The target was coenzyme PQQ synthesis protein D (PqqD) from Ruminococcus, possibly just one domain of it.

Target sequence: MKLSKDFLLHHNGEECLVVSTGNAAFAGLVRTNKTAARILDCLAKGADRAQIIENLTARYDAPREQIAGDVDHILEQLRRIGAIDD

Starting nanobody (VHH), numbered sequentially along the chain: QVQLQESGGGLVQAGGSLRLSCAVSGSGIYILRTDWYRQAPGKQRELVASLDSYGRTNYADSVKGRFTITRDNAKNTVYLQMNSLKPEDTAVYYCHAEISRSPRGEMIFSYWGQGTQVTVSS

Co-folded model of the target and the binder:
């Protein structure tokens, strides 16, 4: 999985913006929290689901099952706007 | 997919009224804020009215007392009632919404309609 070339990340402190370059079907802006921003950073480098979950479990003291659920929910939302290239 | 569709624009004489509608389609969404913007030829897009999820409203000074933003939650539809219209109100009016797909609000999506033309003749 990789972040689509039609989307750019802009970090502003703990907030991250996902900006469409104008060629994507979704032409809006996405504001994200720090957890979603870390997932987006993984996608910018290219990662699979397991690698994203491992990255977050190394950084958060939360149950792996909860982290995996949060990852899947965020990935689904990103796929809905066409932000993920497989 | 979430879509915003504006309607109710058109040509109206000065002093007249129009009601713009913006239908928000999509399932599993939480609408956090809705706005109306307008853009006249050669000008920057400007905020006209906003309505948040707490029912708080905000208006541009140029439209206060003449325009009213409301929302029908059952229809997921936002309205802009425009009274006492002036030629200066001539613009393309855009609906805008901030939407979350989760009560946790990890991601807040900004959606725009395609715009509806309002022309006020003297």
């Amino acid at each position: 999985m990789k972040l689509s070339k039609d989307f750019l990340l802009h970090h502003n402190g703990e907030e991250c913006l996902v900006v469409s370059t104008g060629n994507a079907a979704f032409a809006g802006l996405v504001r994200t929290n720090k957890t979603a921003a870390r997932i987006l950073d993984c996608l910018a480098k290219g990662a699979d689901r397991a690698q994203i979950i491992e990255n977050l479990t190394a950084r958060y003291d939360a149950p792996r099952e909860q982290i995996a659920g949060d990852v899947d929910h965020i990935l689904e939302q990103l796929r809905r706007i066409g932000a993920i290239d497989d | 997919q979430v879509q915003l569709q504006e309607s109710g624009g058109g040509l109206v004489q000065a002093g007249g009224s129009l009601r713009l509608s913006c239908a928000v389609s999509g399932s599993g969404i939480y609408i956090l804020r809705t706005d109306w913007y307008r853009q006249a030829p050669g000008k920057q897009r400007e905020l006209v009215a906003s309505l948040d999820s707490y029912g708080r409203t905000n208006y541009a000074d140029s439209v206060k007392g003449r325009f009213t933003i409301t929302r029908d939650n059952a229809k997921n539809t936002v309205y802009l009632q425009m009274n006492s219209l002036k030629p200066e109100d001539t613009a393309v009016y855009y609906c805008h919404a901030e939407i979350s797909r989760s009560p946790r609000g990890e991601m807040i999506f900004s959606y725009w309609g395609q715009g509806t033309q309002v022309t006020v003749s003297s």

All structures and binding effects described here were predicted by computation, not measured.

The first design carried E106→I in the binder's CDR3 loop and, in silico, lowered affinity for the target. E106 had made a backbone-to-backbone hydrogen bond with target N33 and rested against target I74. The variant could not be placed reliably on the target, so the cause remained unclear. The starting sequence stayed the best design so far.

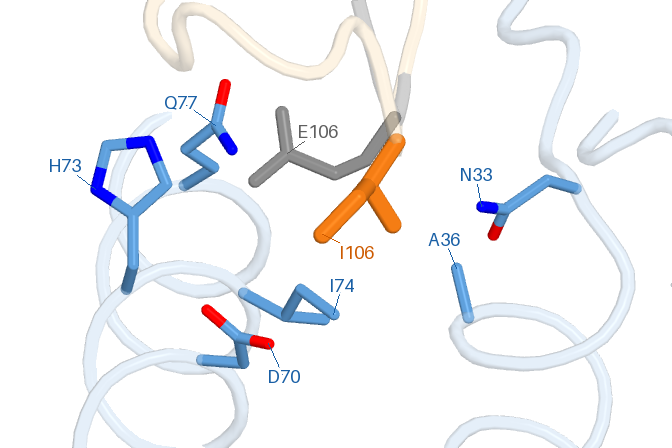
E106→I with target N33, H73, I74 and Q77, showing the old side chain in gray, the new one in orange and target residues in blue. The close-ups each come from a single predicted structure, whose polar contacts are dashed; a bond that most other predictions lack is treated as absent in the text.

With S110→R, also in CDR3, predicted binding moved downward. S110 had touched L29, on a target strand, and the two backbones shared a hydrogen bond. No dependable bound structure emerged for arginine, whose long side chain may have been hard to fit so close to the strand. The substitution was dropped.

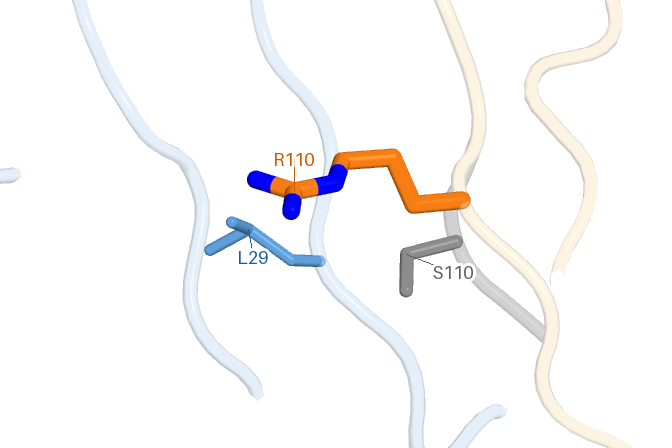
S110→R beside target L29.

Against the best design so far, the I108→V variant roughly tied on predicted affinity. Valine kept the backbone hydrogen bond with target R31 and also leaned on that residue. The extra carbon of isoleucine seemed dispensable, but with no gain from the change, I108 stayed.

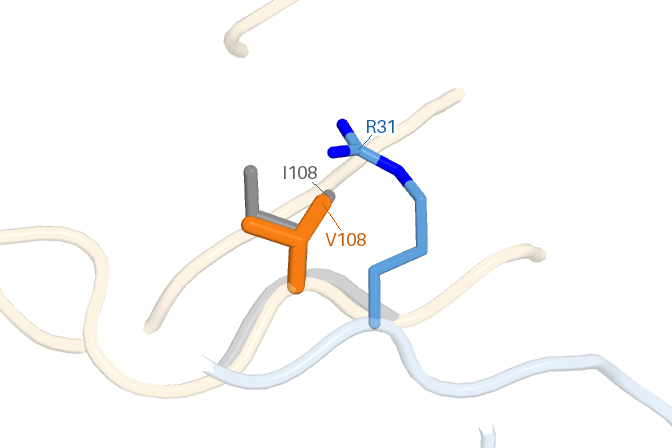
I108→V beside target R31.

As for R101→Q, the modelled binder ended up binding about as well as before. R101 had lain against Q77 and R80 on a target helix, putting two positive charges close together. Glutamine removed that pairing and hydrogen-bonded to R80, but gave up the packing. These effects may have cancelled, and the substitution was not kept.

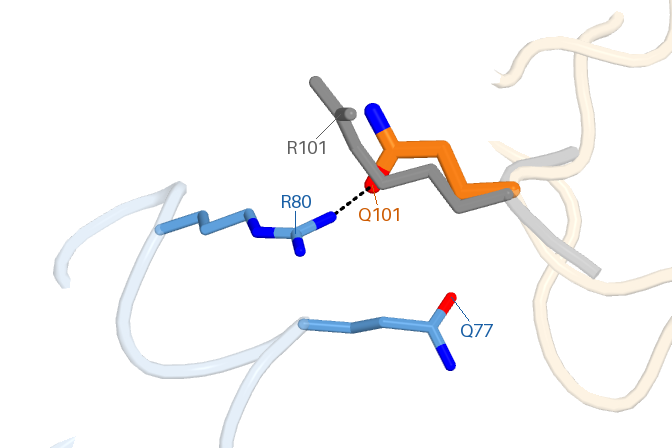
R101→Q with target Q77 and R80.

In silico, S110→G raised affinity for the target. Glycine preserved the backbone hydrogen bond with target L29 and lost serine's packing against it. Having no side chain may have let the loop settle more comfortably along the strand, though no new contact at this position showed why. This became the best design so far.

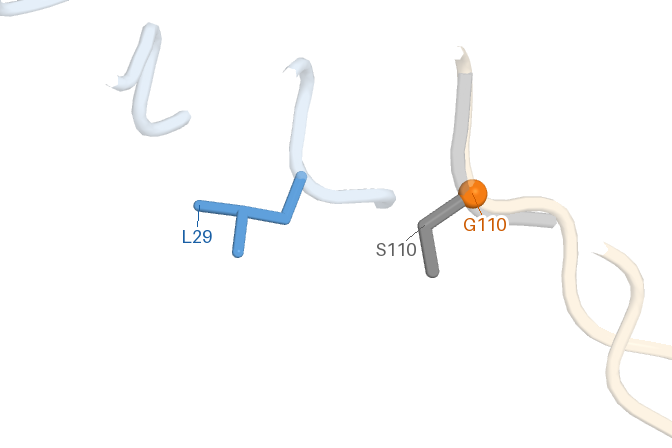
S110→G beside target L29.

For F109→L, made on the G110 background, the predicted direction of binding was steeply downward. F109 had sat against target F26, V30, Q77 and I81, a largely hydrophobic patch between strand and helix. Leucine is also hydrophobic, though smaller, yet this design gave no trustworthy complex from which to read a cause. It was set aside.

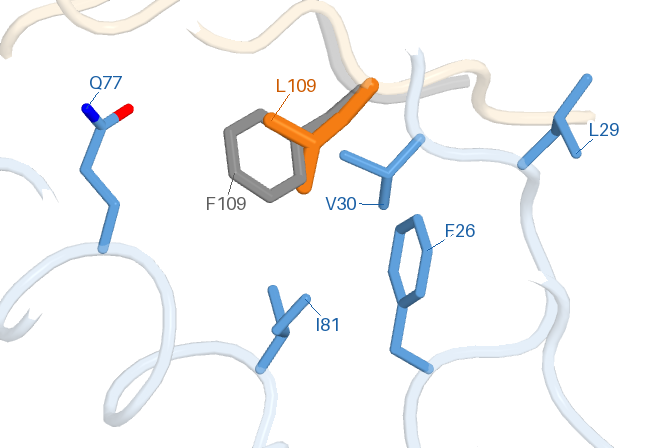
F109→L with target F26, L29, V30, Q77 and I81.

Compared with the best design so far, the M107→I variant lost heavily on predicted affinity. Methionine had reached among target V30, T32, A36, I74, Q77 and L78, while the binding mode with isoleucine was uncertain. Isoleucine branches right beside the backbone, which may have kept it from reaching into the same pocket. M107 was retained.

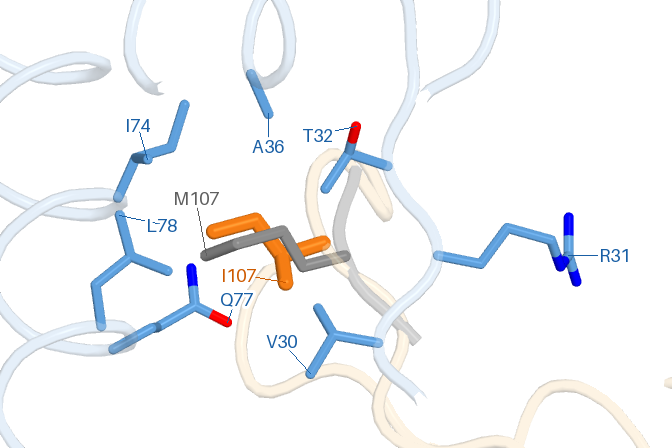
M107→I with target V30, T32, A36, I74, Q77 and L78.

With I108→T, the binder ended up binding worse in the model, and the substitution was discarded. The backbone hydrogen bond with target R31 survived, so the contacts did not explain the decline. Threonine is shaped much like the tolerated valine but has a hydroxyl in place of a methyl, which suggested a preference for a nonpolar side chain.

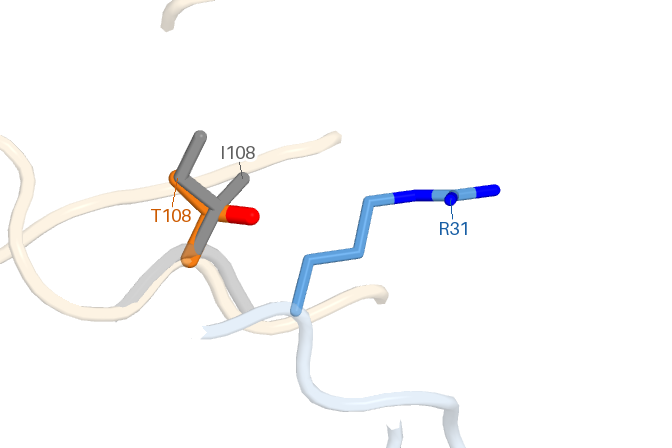
I108→T beside target R31.

In silico, G110→F lowered affinity for the target. Phenylalanine kept the backbone bond with target L29 and pressed against both L29 and R31. However, the salt bridge from binder E98 to R31 disappeared, and binder M107 lost touch with target A36 and I74. As with arginine, bulk here seemed to cost more than it offered. Glycine stayed.

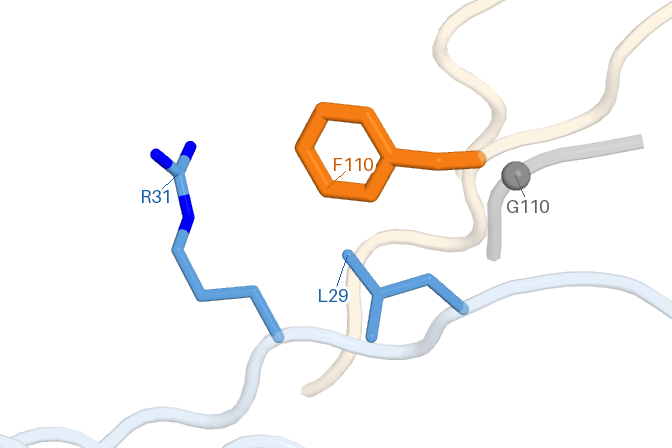
G110→F with target L29 and R31.

When E106→I was made on the G110 background, predicted binding went sharply downward. Isoleucine kept the backbone hydrogen bond with target N33 and, like glutamate, touched N33 and I74. Elsewhere, binder R101 came away from target Q77, and binder M107 from A36. The local contacts gave no clear reason, but the losses on both backgrounds suggested that a flexible, polar side chain suited this spot better than a branched hydrophobic one. E106 was retained.

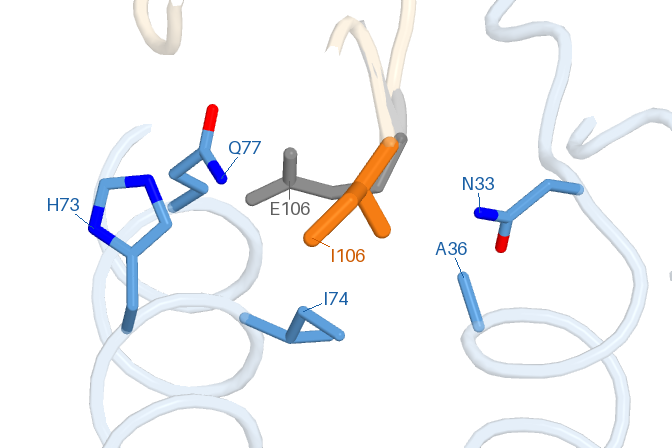
E106→I with target N33, A36, H73, I74 and Q77.

Set against the best design so far, the F109→N variant lost by a wide margin on computed affinity and was rejected. Its position on the target could not be resolved with confidence. A small polar amide was probably a poor replacement for the ring that had covered target F26, V30 and I81, since burying it would cost hydrogen bonds to water.

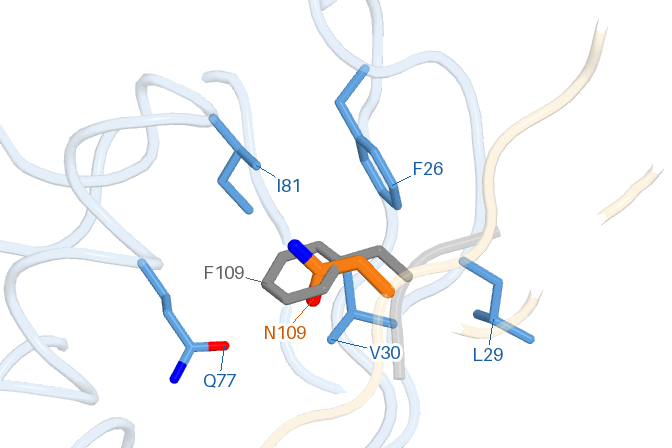
F109→N with target F26, L29, V30, Q77 and I81.

As for M107→L, the binder was predicted to bind about as well as before. Leucine reached target V30, T32, A36, Q77 and L78 but not I74, and binder R101 lost contact with Q77. Leucine branches farther from the backbone than isoleucine, so the contrast between these isomers suggested that shape mattered as well as hydrophobicity. Methionine was kept.

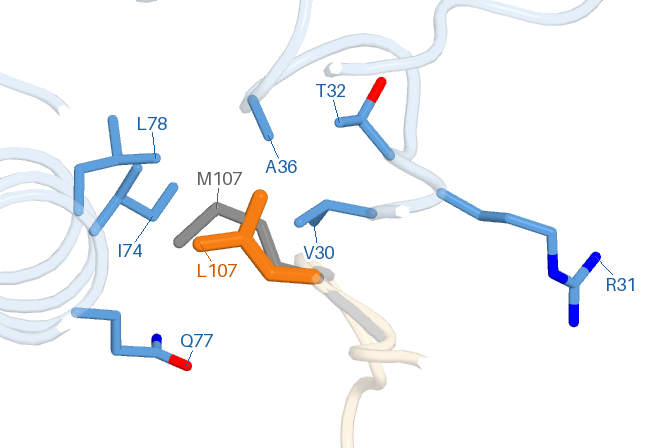
M107→L with target V30, T32, A36, I74, Q77 and L78.

In silico, R104→N left affinity for the target about unchanged. R104 had formed a salt bridge with D70 on the target helix, whereas asparagine found no lasting partner, and binder M107 also slipped away from target Q77. The salt bridge apparently contributed little, as is common for charge pairs exposed to water. The substitution was not carried forward.

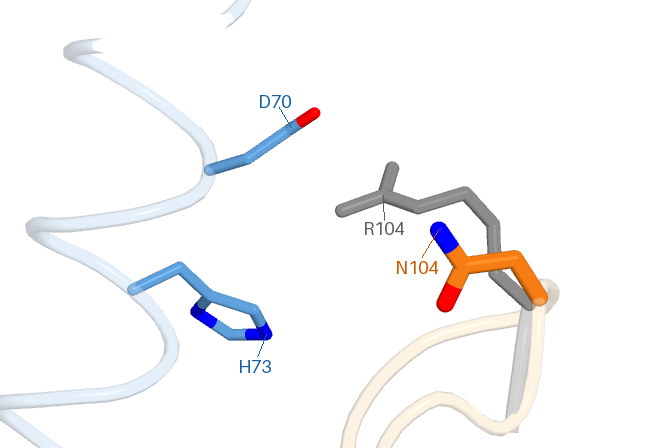
R104→N with target D70 and H73.

For R101→F, the predicted direction of binding was upward. Phenylalanine lay against target Q77 and R80 as arginine had, without bringing a positive charge next to R80. Glutamine had also removed the charge, to no net benefit, so the gain probably came from doing so while preserving the packing. An aromatic ring is well suited to lying along an arginine side chain. With F101 and G110, this became the best design so far.

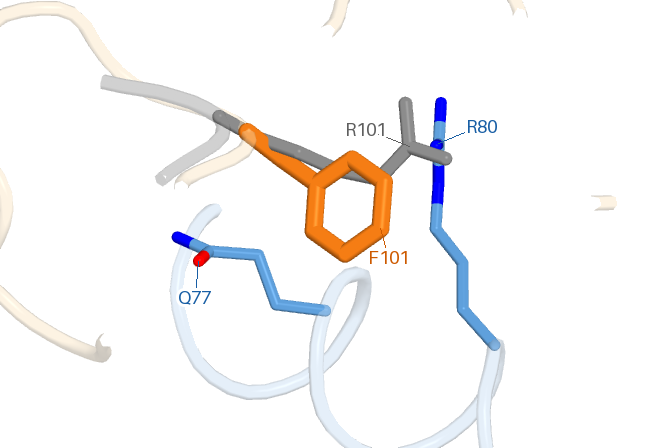
R101→F with target Q77 and R80.

Against that design, the Y111→E variant lost badly on predicted affinity. Glutamate still touched target F26, as tyrosine had, and contacts appeared between binder E106 and target N33 and between binder I108 and target R31. These did not account for the drop. A likely reason was that a carboxylate made a poorer partner for the F26 ring than another aromatic ring did. Y111 stayed.

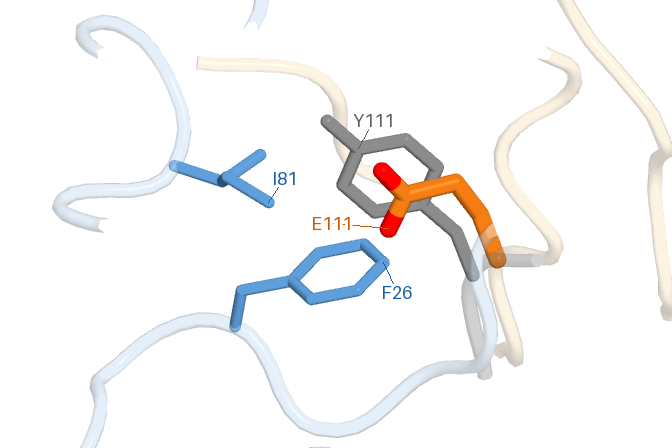
Y111→E with target F26 and I81.

With Y111→T, the modelled binder ended up binding far worse. Threonine touched target F26 and hydrogen-bonded to the backbone of target A27. The backbone of binder S27, in CDR1, gained a hydrogen bond to target R80, while binder M107 lost contact with Q77. Since a neutral replacement fared poorly too, the missing ring seemed a better explanation than charge alone. Tyrosine was again retained.

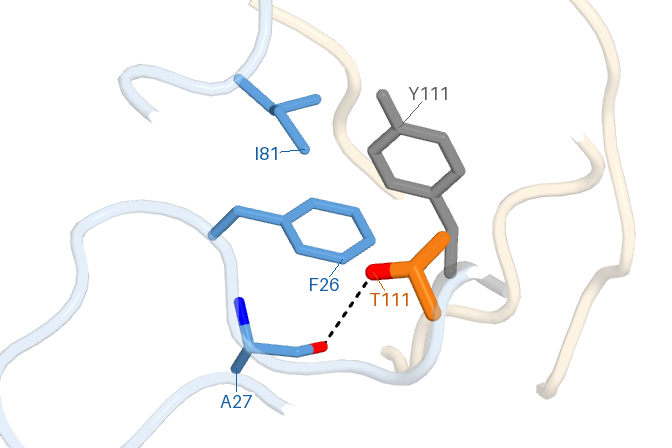
Y111→T with target F26, A27 and I81.

In silico, F109→L on the background carrying F101 and G110 raised affinity for the target, and it was kept. Leucine stayed against target F26, V30 and I81 but not Q77. Binder F101 now reached I81, binder S102 hydrogen-bonded to target H73, and the backbone of binder S27 bonded to R80. Meanwhile binder M107 lost contact with target T32, A36 and I74.

The same substitution had been strongly unfavorable in the earlier prediction, where the only sequence difference was arginine at 101. The smaller leucine may have made room for F101 to share the surface around I81, a benefit that arginine could not take up. The earlier complex was too uncertain to confirm this.

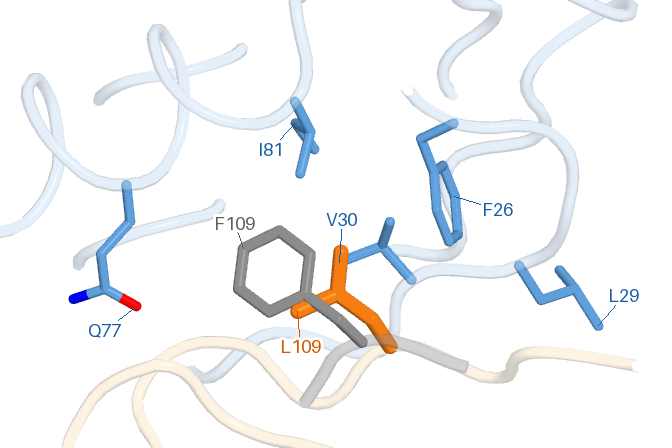
F109→L with target F26, L29, V30, Q77 and I81.

The best design overall combined R101→F, F109→L and S110→G. It was predicted to bind far better than the start, with moderate confidence in the modelled interface.

Final sequence: QVQLQESGGGLVQAGGSLRLSCAVSGSGIYILRTDWYRQAPGKQRELVASLDSYGRTNYADSVKGRFTITRDNAKNTVYLQMNSLKPEDTAVYYCHAEISFSPRGEMILGYWGQGTQVTVSS

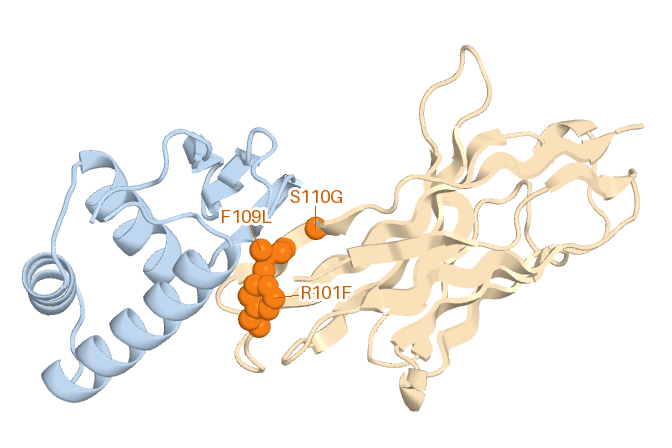
The final complex, with the target in pale blue, the binder in pale orange and side chains that differ from the start as orange spheres.

The predictions favored a CDR3 that ran along the target strand, with the backbones of binder E106, I108 and G110 bonded to target N33, R31 and L29, and binder E98 paired with R31. Along this stretch, position 110 did best as glycine, 108 as nonpolar isoleucine or valine, and 106 as glutamate, which in the final model also hydrogen-bonded to target H73 and Q77.

Hydrophobic side chains appeared to carry much of the remaining interface. The models favored methionine or leucine at binder 107 against target V30 and L78, tyrosine at 111 against F26, and phenylalanine at 101 against Q77 and R80. Position 109 called for a hydrophobic residue over target F26, V30 and I81, with phenylalanine preferred alongside R101 and leucine alongside F101. The salt bridge from binder R104 to target D70 appeared optional.

The predictions argued against bulk at binder 110, isoleucine at 106 or 107, polar replacements at 108 or 109, and trading the ring at 111 for a smaller polar or charged group. They also argued against assuming that a substitution would behave the same way once a neighboring residue had changed.